# Designing a minibinder for a DUF2577 domain-containing protein

The target is a DUF2577 domain-containing protein from Anaeromassilibacillus sp. An200: MITQKAIKGMALTDLTIGTVTSASPLEITTRNTMQALQSSVLYLTDSVVEKYLQYPGDTSPVVCYVNGQPQPVYGAKVTLNPALSVGDKVLLLRVQNGQKFIVLSKIY

The starting design is a 93-residue minibinder: SRLNLIVEAEVPSPDGRRVRRTVDLRGAEAEPARILGRDVEIARAPDGDIVVVIERADPEASPAEQFAARERIAERVFAENPGVTIVFVIQLQ

In silico complex, binder last:
Amino acid sequence: MITQKAIKGMALTDLTIGTVTSASPLEITTRNTMQALQSSVLYLTDSVVEKYLQYPGDTSPVVCYVNGQPQPVYGAKVTLNPALSVGDKVLLLRVQNGQKFIVLSKIY
Amino acid sequence: SRLNLIVEAEVPSPDGRRVRRTVDLRGAEAEPARILGRDVEIARAPDGDIVVVIERADPEASPAEQFAARERIAERVFAENPGVTIVFVIQLQ
């Protein structure tokens, strides 16, 4: 059973805010480090990995109507979760004594 | 509810040319609606001439039936929204 004090201490020590400074390759800086975290030490959660639907021709999940008339849709892409981009703020969980970081979520 | 969607496609513009349109709905408020017995969410793009309708696929409907349903939804949106020139109907699973 984890005490309330231990939980609060863990949260303050292990959670931090990062800023994406490069998208490809992914680099994230924090206020607690002088060097950017490189992709090799970052674990991405499903909530921050890019998700999209993409259909190269006519597509069934996306249809377009112009002035009440159906029109073909080409190259449709529906982004369900955008890729991390420069300037995004993320919540990071420090693990393995700071050897790895889990990118938990974007924050605003 | 707030959306986290970006829709992009190559579509005809009102002047007849084909252009790539991008509708950024991240943080946009979607309004729930019921159209022809289906629950949908509706958002108007910031430029005002595009409406995006978000629906769930009916797993019991054929592809042709699903397309026909989306067509009827779009017709209803055009009728109720003067000034709209493009309606996207996006079917999520």
């Amino acid at each position: 059973m984890i005490t309330q004090k231990a939980i609060k201490g863990m949260a303050l020590t292990d959670l931090t805010i990062g800023t994406v400074t490069s998208a490809s390759p992914l680099e994230i800086t924090t206020r607690n480090t002088m060097q950017a975290l490189q992709s090799s030490v970052l674990y991405l959660t499903d909530s921050v990995v890019e998700k999209y639907l993409q259909y190269p021709g006519d597509t069934s999940p996306v249809v377009c109507y112009v002035n009440g008339q159906p029109q073909p849709v080409y190259g449709a892409k529906v982004t369900l979760n955008p890729a991390l981009s420069v300037g995004d703020k993320v919540l990071l969980l420090r693990v393995q004594n700071g050897q790895k970081f889990i990118v938990l979520s974007k924050i605003y | 509810s707030r959306l986290n969607l970006i829709v992009e496609a190559e579509v005809p513009s009102p002047d007849g040319r084909r252009v790539r349109r991008t509708v950024d709905l991240r943080g946009a408020e979607a309004e729930p609606a019921r159209i022809l017995g289906r629950d949908v969410e509706i958002a108007r793009a910031p430029d005002g001439d595009i409406v995006v309708v978000i629906e769930r696929a009916d797993p019991e409907a054929s592809p042709a039936e699903q397309f026909a349903a989306r067509e009827r939804i779009a017709e209803r949106v055009f009728a109720e929204n003067p000034g709209v020139t493009i309606v996207f109907v996006i079917q999520l699973q």

At the start, binder strand 2 pairs with the target's backbone between Tyr74 and Thr79, while binder strand 7 pairs with the stretch from Pro61 to Asn67. Binder helix 1 lies against target Val63 and Tyr65. All structures and outcomes here are computed predictions, and none comes from an experiment.

## The helix and the paired strands

What does F78L, in binder helix 1, do? The variant scores about level with the starting design. Phenylalanine reaches target Tyr65, Asn67 and Gly68, while the smaller leucine keeps only Tyr65. Other contacts rearrange, with little net effect.

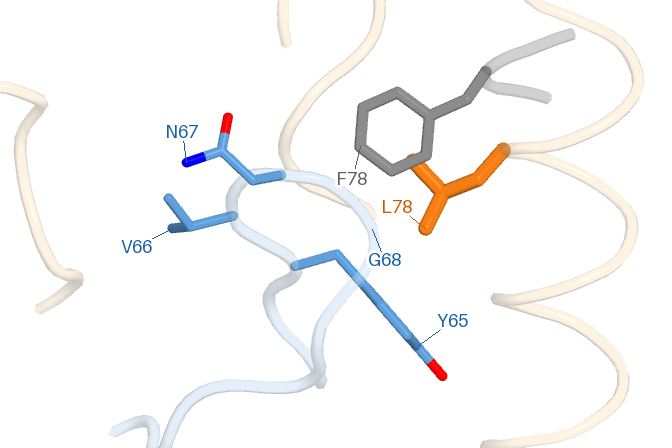
F78L beside target Tyr65, Val66, Asn67 and Gly68, with the old side chain gray, the new one orange and target residues blue. These views use one predicted model apiece and draw its polar contacts as dashes; the discussion ignores those that don't recur across predictions.

How does P12V, in strand 2, fare? The score hardly moves. Proline rests against target Gln71, whereas valine meets Pro72 and Tyr74. Valine has the backbone NH that proline lacks and forms a backbone hydrogen bond with target Pro72, yet this brings no advantage.

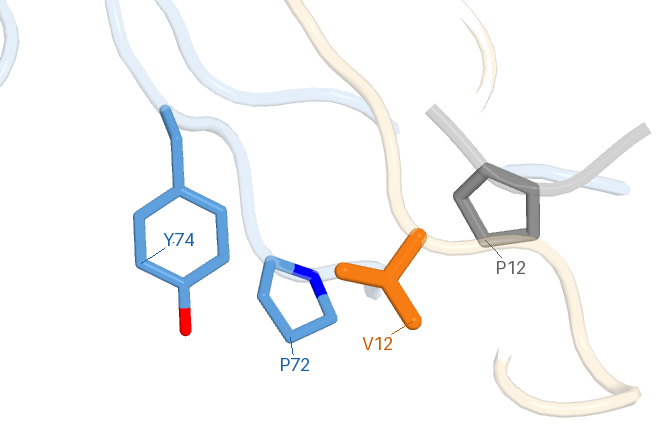
P12V near target Pro72 and Tyr74, with the old binder overlaid on the new pose.

What about Q91L, in strand 7? The result is essentially a tie. Both residues touch target Pro61 and bond to it through the backbone, so the polar side chain seems unimportant.

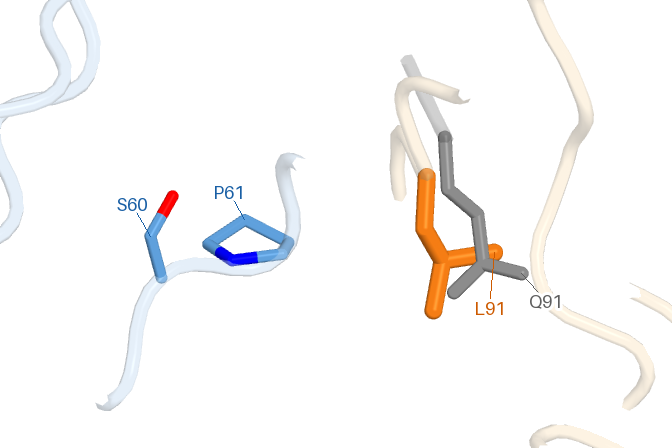
Q91L beside target Ser60 and Pro61.

## The binder's loops and nearby strands

Does L92N, in the C-terminal loop, matter? By the score, very little. Leucine grazes target Leu53 and Leu80, and asparagine only brushes Tyr55. Binder Ile86 replaces Val87 as the backbone partner of target Tyr65, without a net gain.

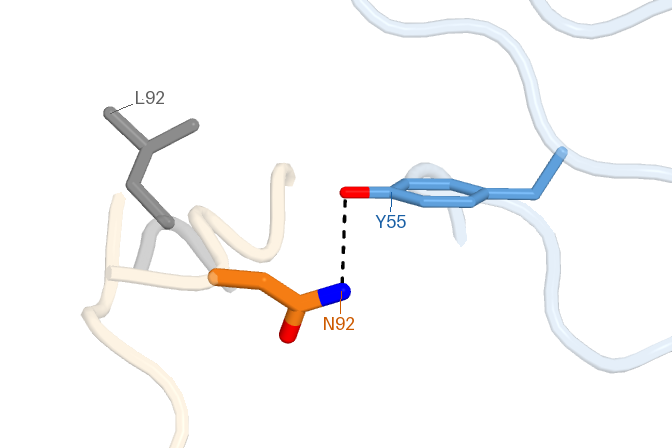
L92N near target Tyr55, with the old binder overlaid on the new pose.

What follows from the loop replacement R26Q? This variant is on a par with the starting design, which stays the best so far. Glutamine sits more closely against target Pro82 than arginine does, but neither this nor the lost charge makes much difference.

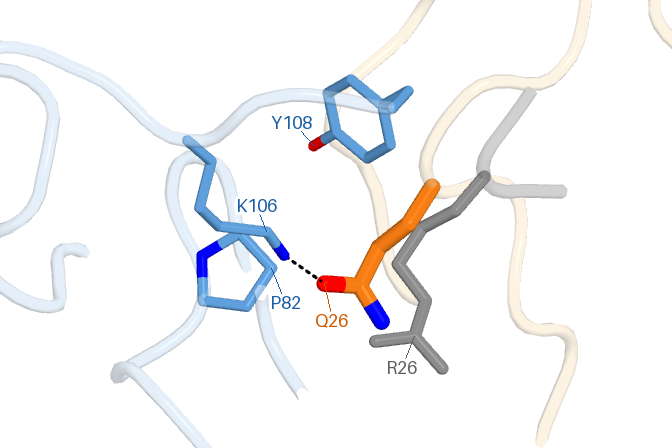
R26Q with target Pro82, Lys106 and Tyr108.

What does N4D do in the N-terminal loop? It is far superior by the score and becomes the best design so far. Asparagine simply rests on target Pro82. Aspartate forms a salt bridge with target Lys106, a hydrogen bond to Tyr108 and a backbone hydrogen bond with Asn81. Binder Ile6 now meets target Pro82, and binder Arg26 meets target Tyr108. The two side chains are similar in size, so the negative charge probably anchors this end.

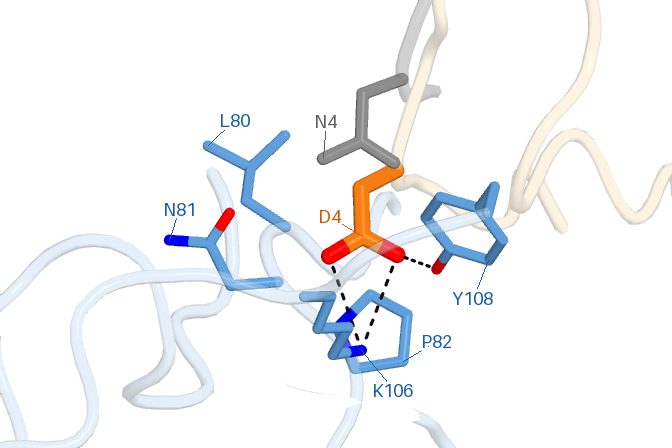
N4D with target Leu80, Asn81, Pro82, Lys106 and Tyr108.

How does A9V, in strand 2, compare? It is far inferior by the score to the N4D design. Alanine fits against target Ala76, but with valine the complex cannot be modelled reliably. A branched side chain may crowd this spot, though there is no trustworthy structure to show it.

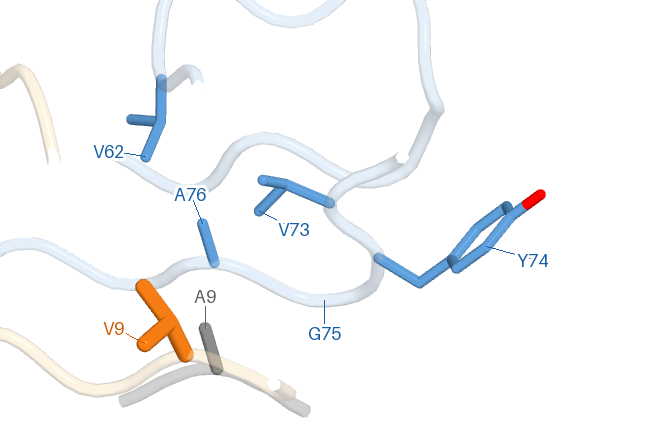
A9V with target Val62, Val73, Tyr74, Gly75 and Ala76.

And G27A, in strand 4? The score marks it as greatly inferior. Glycine lightly touches target Tyr108, while alanine makes no lasting contact. Binder Asp4 loses its bonds to target Asn81 and Lys106. Glycine may allow a backbone shape that keeps this region in place.

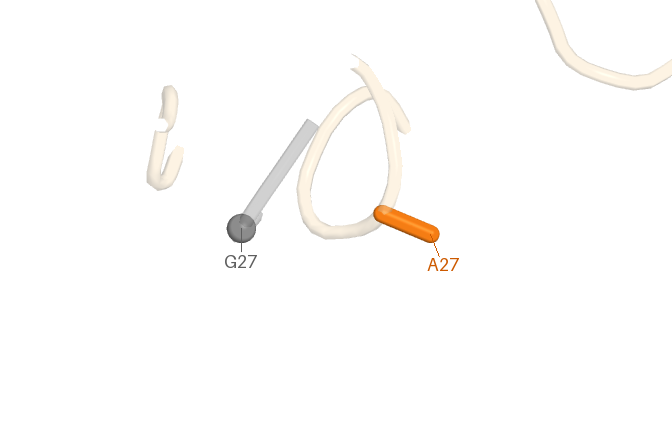
G27A, with the old binder overlaid on the new pose and no target residue near enough to draw.

## Strand 7 and the N-terminal segment

What happens with V87I, in strand 7? The variant is superior by the score and is carried forward alongside N4D. Valine makes a backbone hydrogen bond with target Tyr65, whereas isoleucine only skims Val62 and Val63. The strand appears to slip by one residue, leaving binder Ile86 paired with target Tyr65. Binder Arg70 and Glu71 make new contacts with that tyrosine, and binder Val11 reaches target Val73. The gain probably comes from this overall fit, although L92N produced a similar slip without benefit.

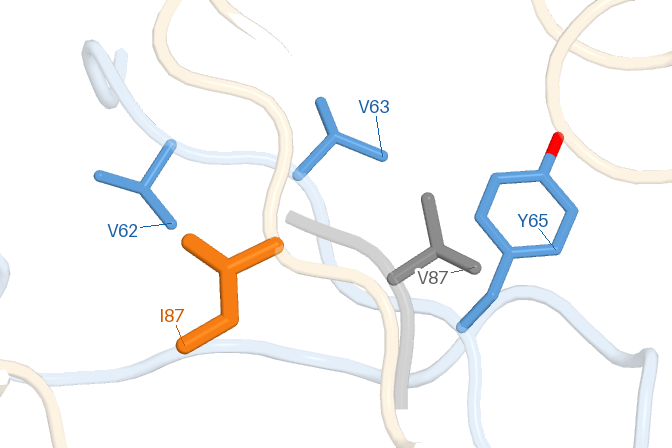
V87I beside target Val62, Val63 and Tyr65.

What if D4N restores the original loop residue? This is far inferior by the score to the best design so far. Aspartate's links to target Asn81, Lys106 and Tyr108 give way to a hydrogen bond to the Leu80 backbone, and binder Leu5, Ile6 and Glu8 lose contacts too. The reversal supports a role for the charge.

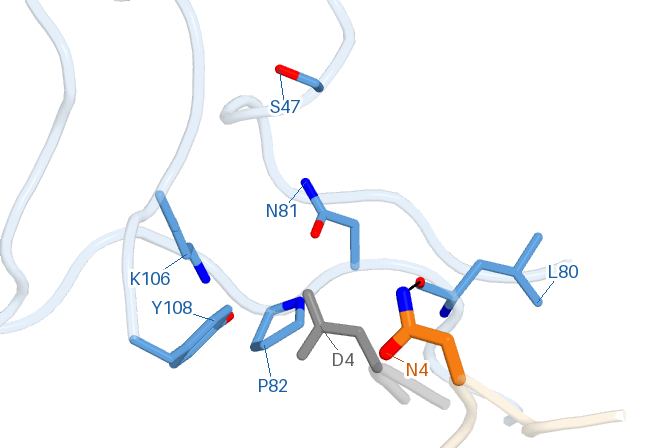
D4N with target Ser47, Leu80, Asn81, Pro82, Lys106 and Tyr108.

How does I6M, in strand 2, perform? By the score, it is inferior by a wide margin. Methionine keeps the backbone bond with target Thr79 but loses isoleucine's contact with Pro82, and binder Asp4 parts from target Asn81 and Lys106. Isoleucine's compact, branched shape may help position the neighboring loop.

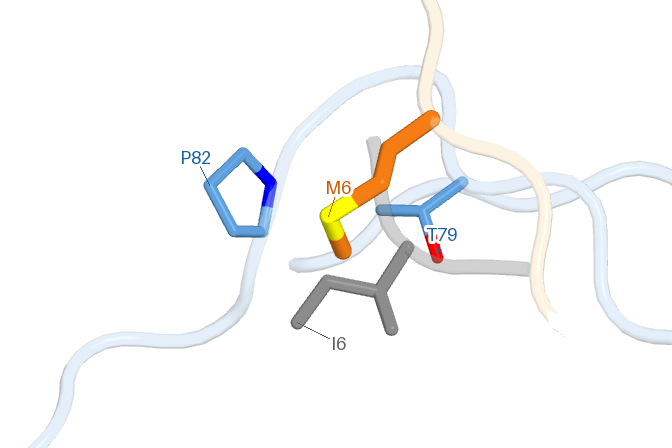
I6M beside target Thr79 and Pro82.

What does E8Y do on the same strand? It too proves far inferior by the score. Tyrosine retains glutamate's contact and backbone bond with target Lys77, but binder Asp4 again loses its salt bridge. An acid may suit the nearby lysine better, though the local contacts do not explain the drop.

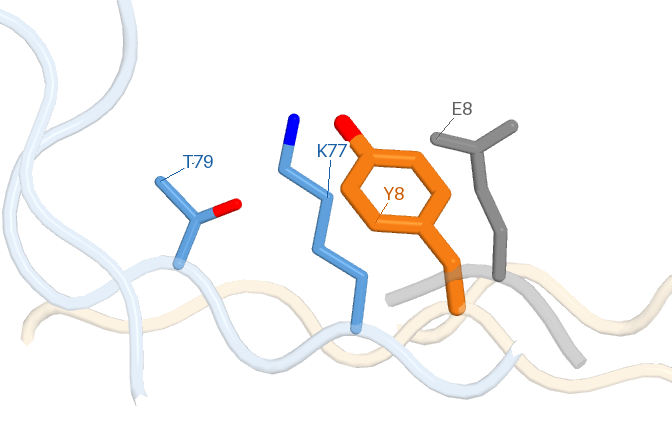
E8Y beside target Lys77 and Thr79.

## Helix 1 and the strands on either side of the site

How does F78M, in helix 1, compare? It scores much like the best design so far. Methionine trades phenylalanine's contacts with target Tyr65 and Gly68 for one with Asn67. As with leucine, the aromatic ring appears dispensable.

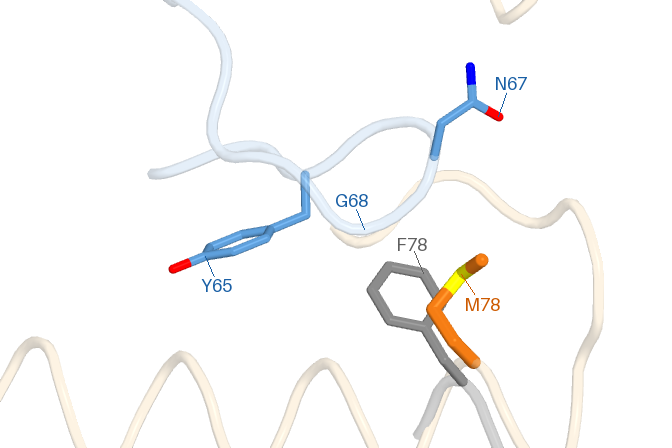
F78M with target Tyr65, Asn67 and Gly68.

What comes of I86E, in strand 7? The variant is much inferior by the score. Isoleucine lies against target Tyr65 and pairs with its backbone, while glutamate does neither and touches Val66 instead. Binder Val11 also loses target Val73. A charged side chain probably fits poorly against this aromatic surface.

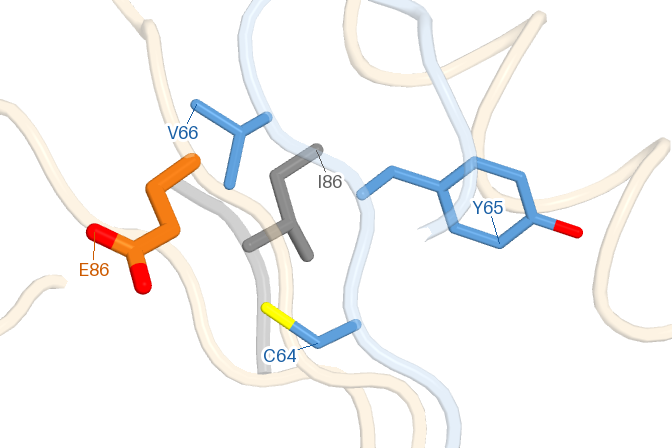
I86E beside target Cys64, Tyr65 and Val66.

Does V11I, in strand 2, change anything? The score is practically unchanged. Both side chains touch target Cys64 and Val73, so the extra carbon seems to fit without adding much.

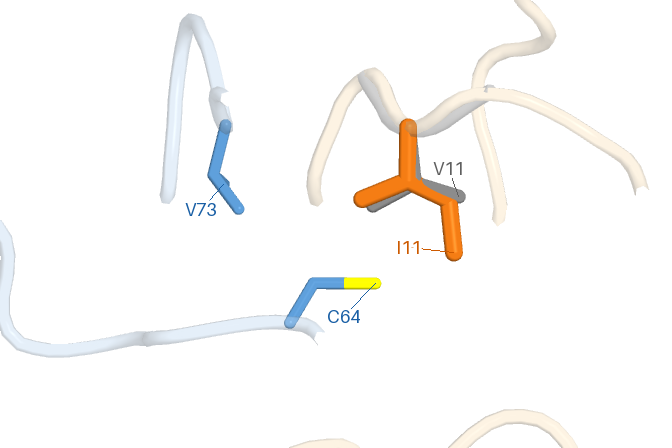
V11I beside target Cys64 and Val73.

What does I6W do in strand 2? It comes out far inferior by the score. Tryptophan keeps the backbone bond with target Thr79 and the contact with Pro82, and also leans on Thr79. Yet binder Asp4 lets go of target Asn81 and Lys106, as it does with methionine. Touching the proline is evidently not enough, and both longer side chains may displace the loop.

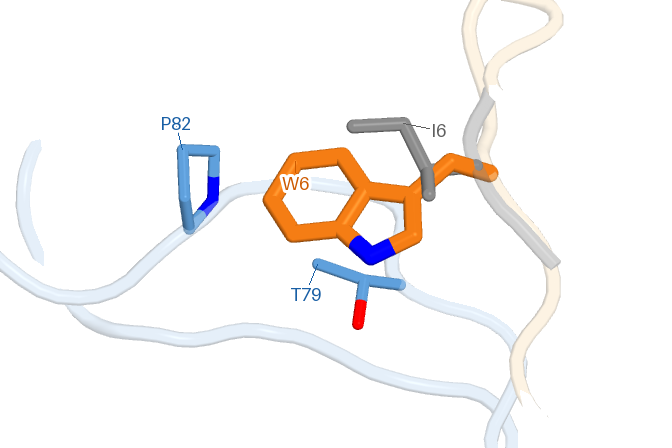
I6W beside target Thr79 and Pro82, with the old binder overlaid on the new pose.

## What the target wants from a binder

The best design overall combines N4D and V87I. It is far superior to the start by the score, and its interface is predicted with confidence.

Its sequence is: SRLDLIVEAEVPSPDGRRVRRTVDLRGAEAEPARILGRDVEIARAPDGDIVVVIERADPEASPAEQFAARERIAERVFAENPGVTIIFVIQLQ

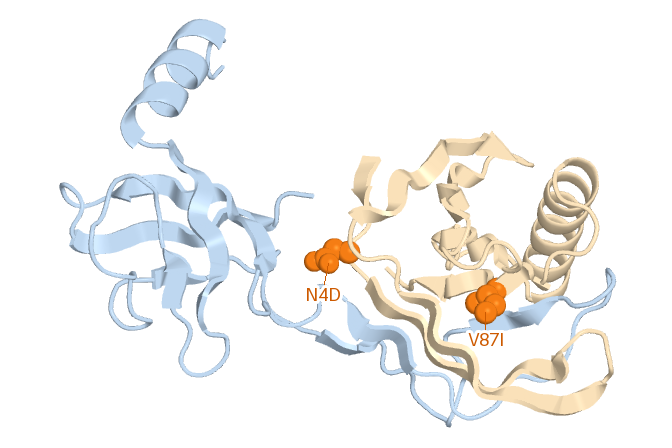
The final complex, with the target pale blue, the binder pale orange and the side chains that differ from the start as orange spheres.

The predictions favor two binder strands paired with the target's backbone: Ile6, Glu8 and Glu10 along target Thr79, Lys77 and Tyr74, and Ile86, Phe88 and Ile90 along target Tyr65, Val63 and Pro61. At binder position 4, they favor an aspartate that reaches target Lys106 and Tyr108. Its salt bridge seems to depend on keeping binder Ile6, Glu8 and Gly27.

Binder position 9 fares best with a small alanine against target Ala76, position 86 with a hydrophobic residue against target Tyr65, and position 87 with isoleucine over valine. Binder positions 11, 12, 26, 78, 91 and 92 tolerate the replacements tried. The predictions argue against removing the charge at 4 or 8, adding bulk at 6, 9 or 27, and placing an acid at 86.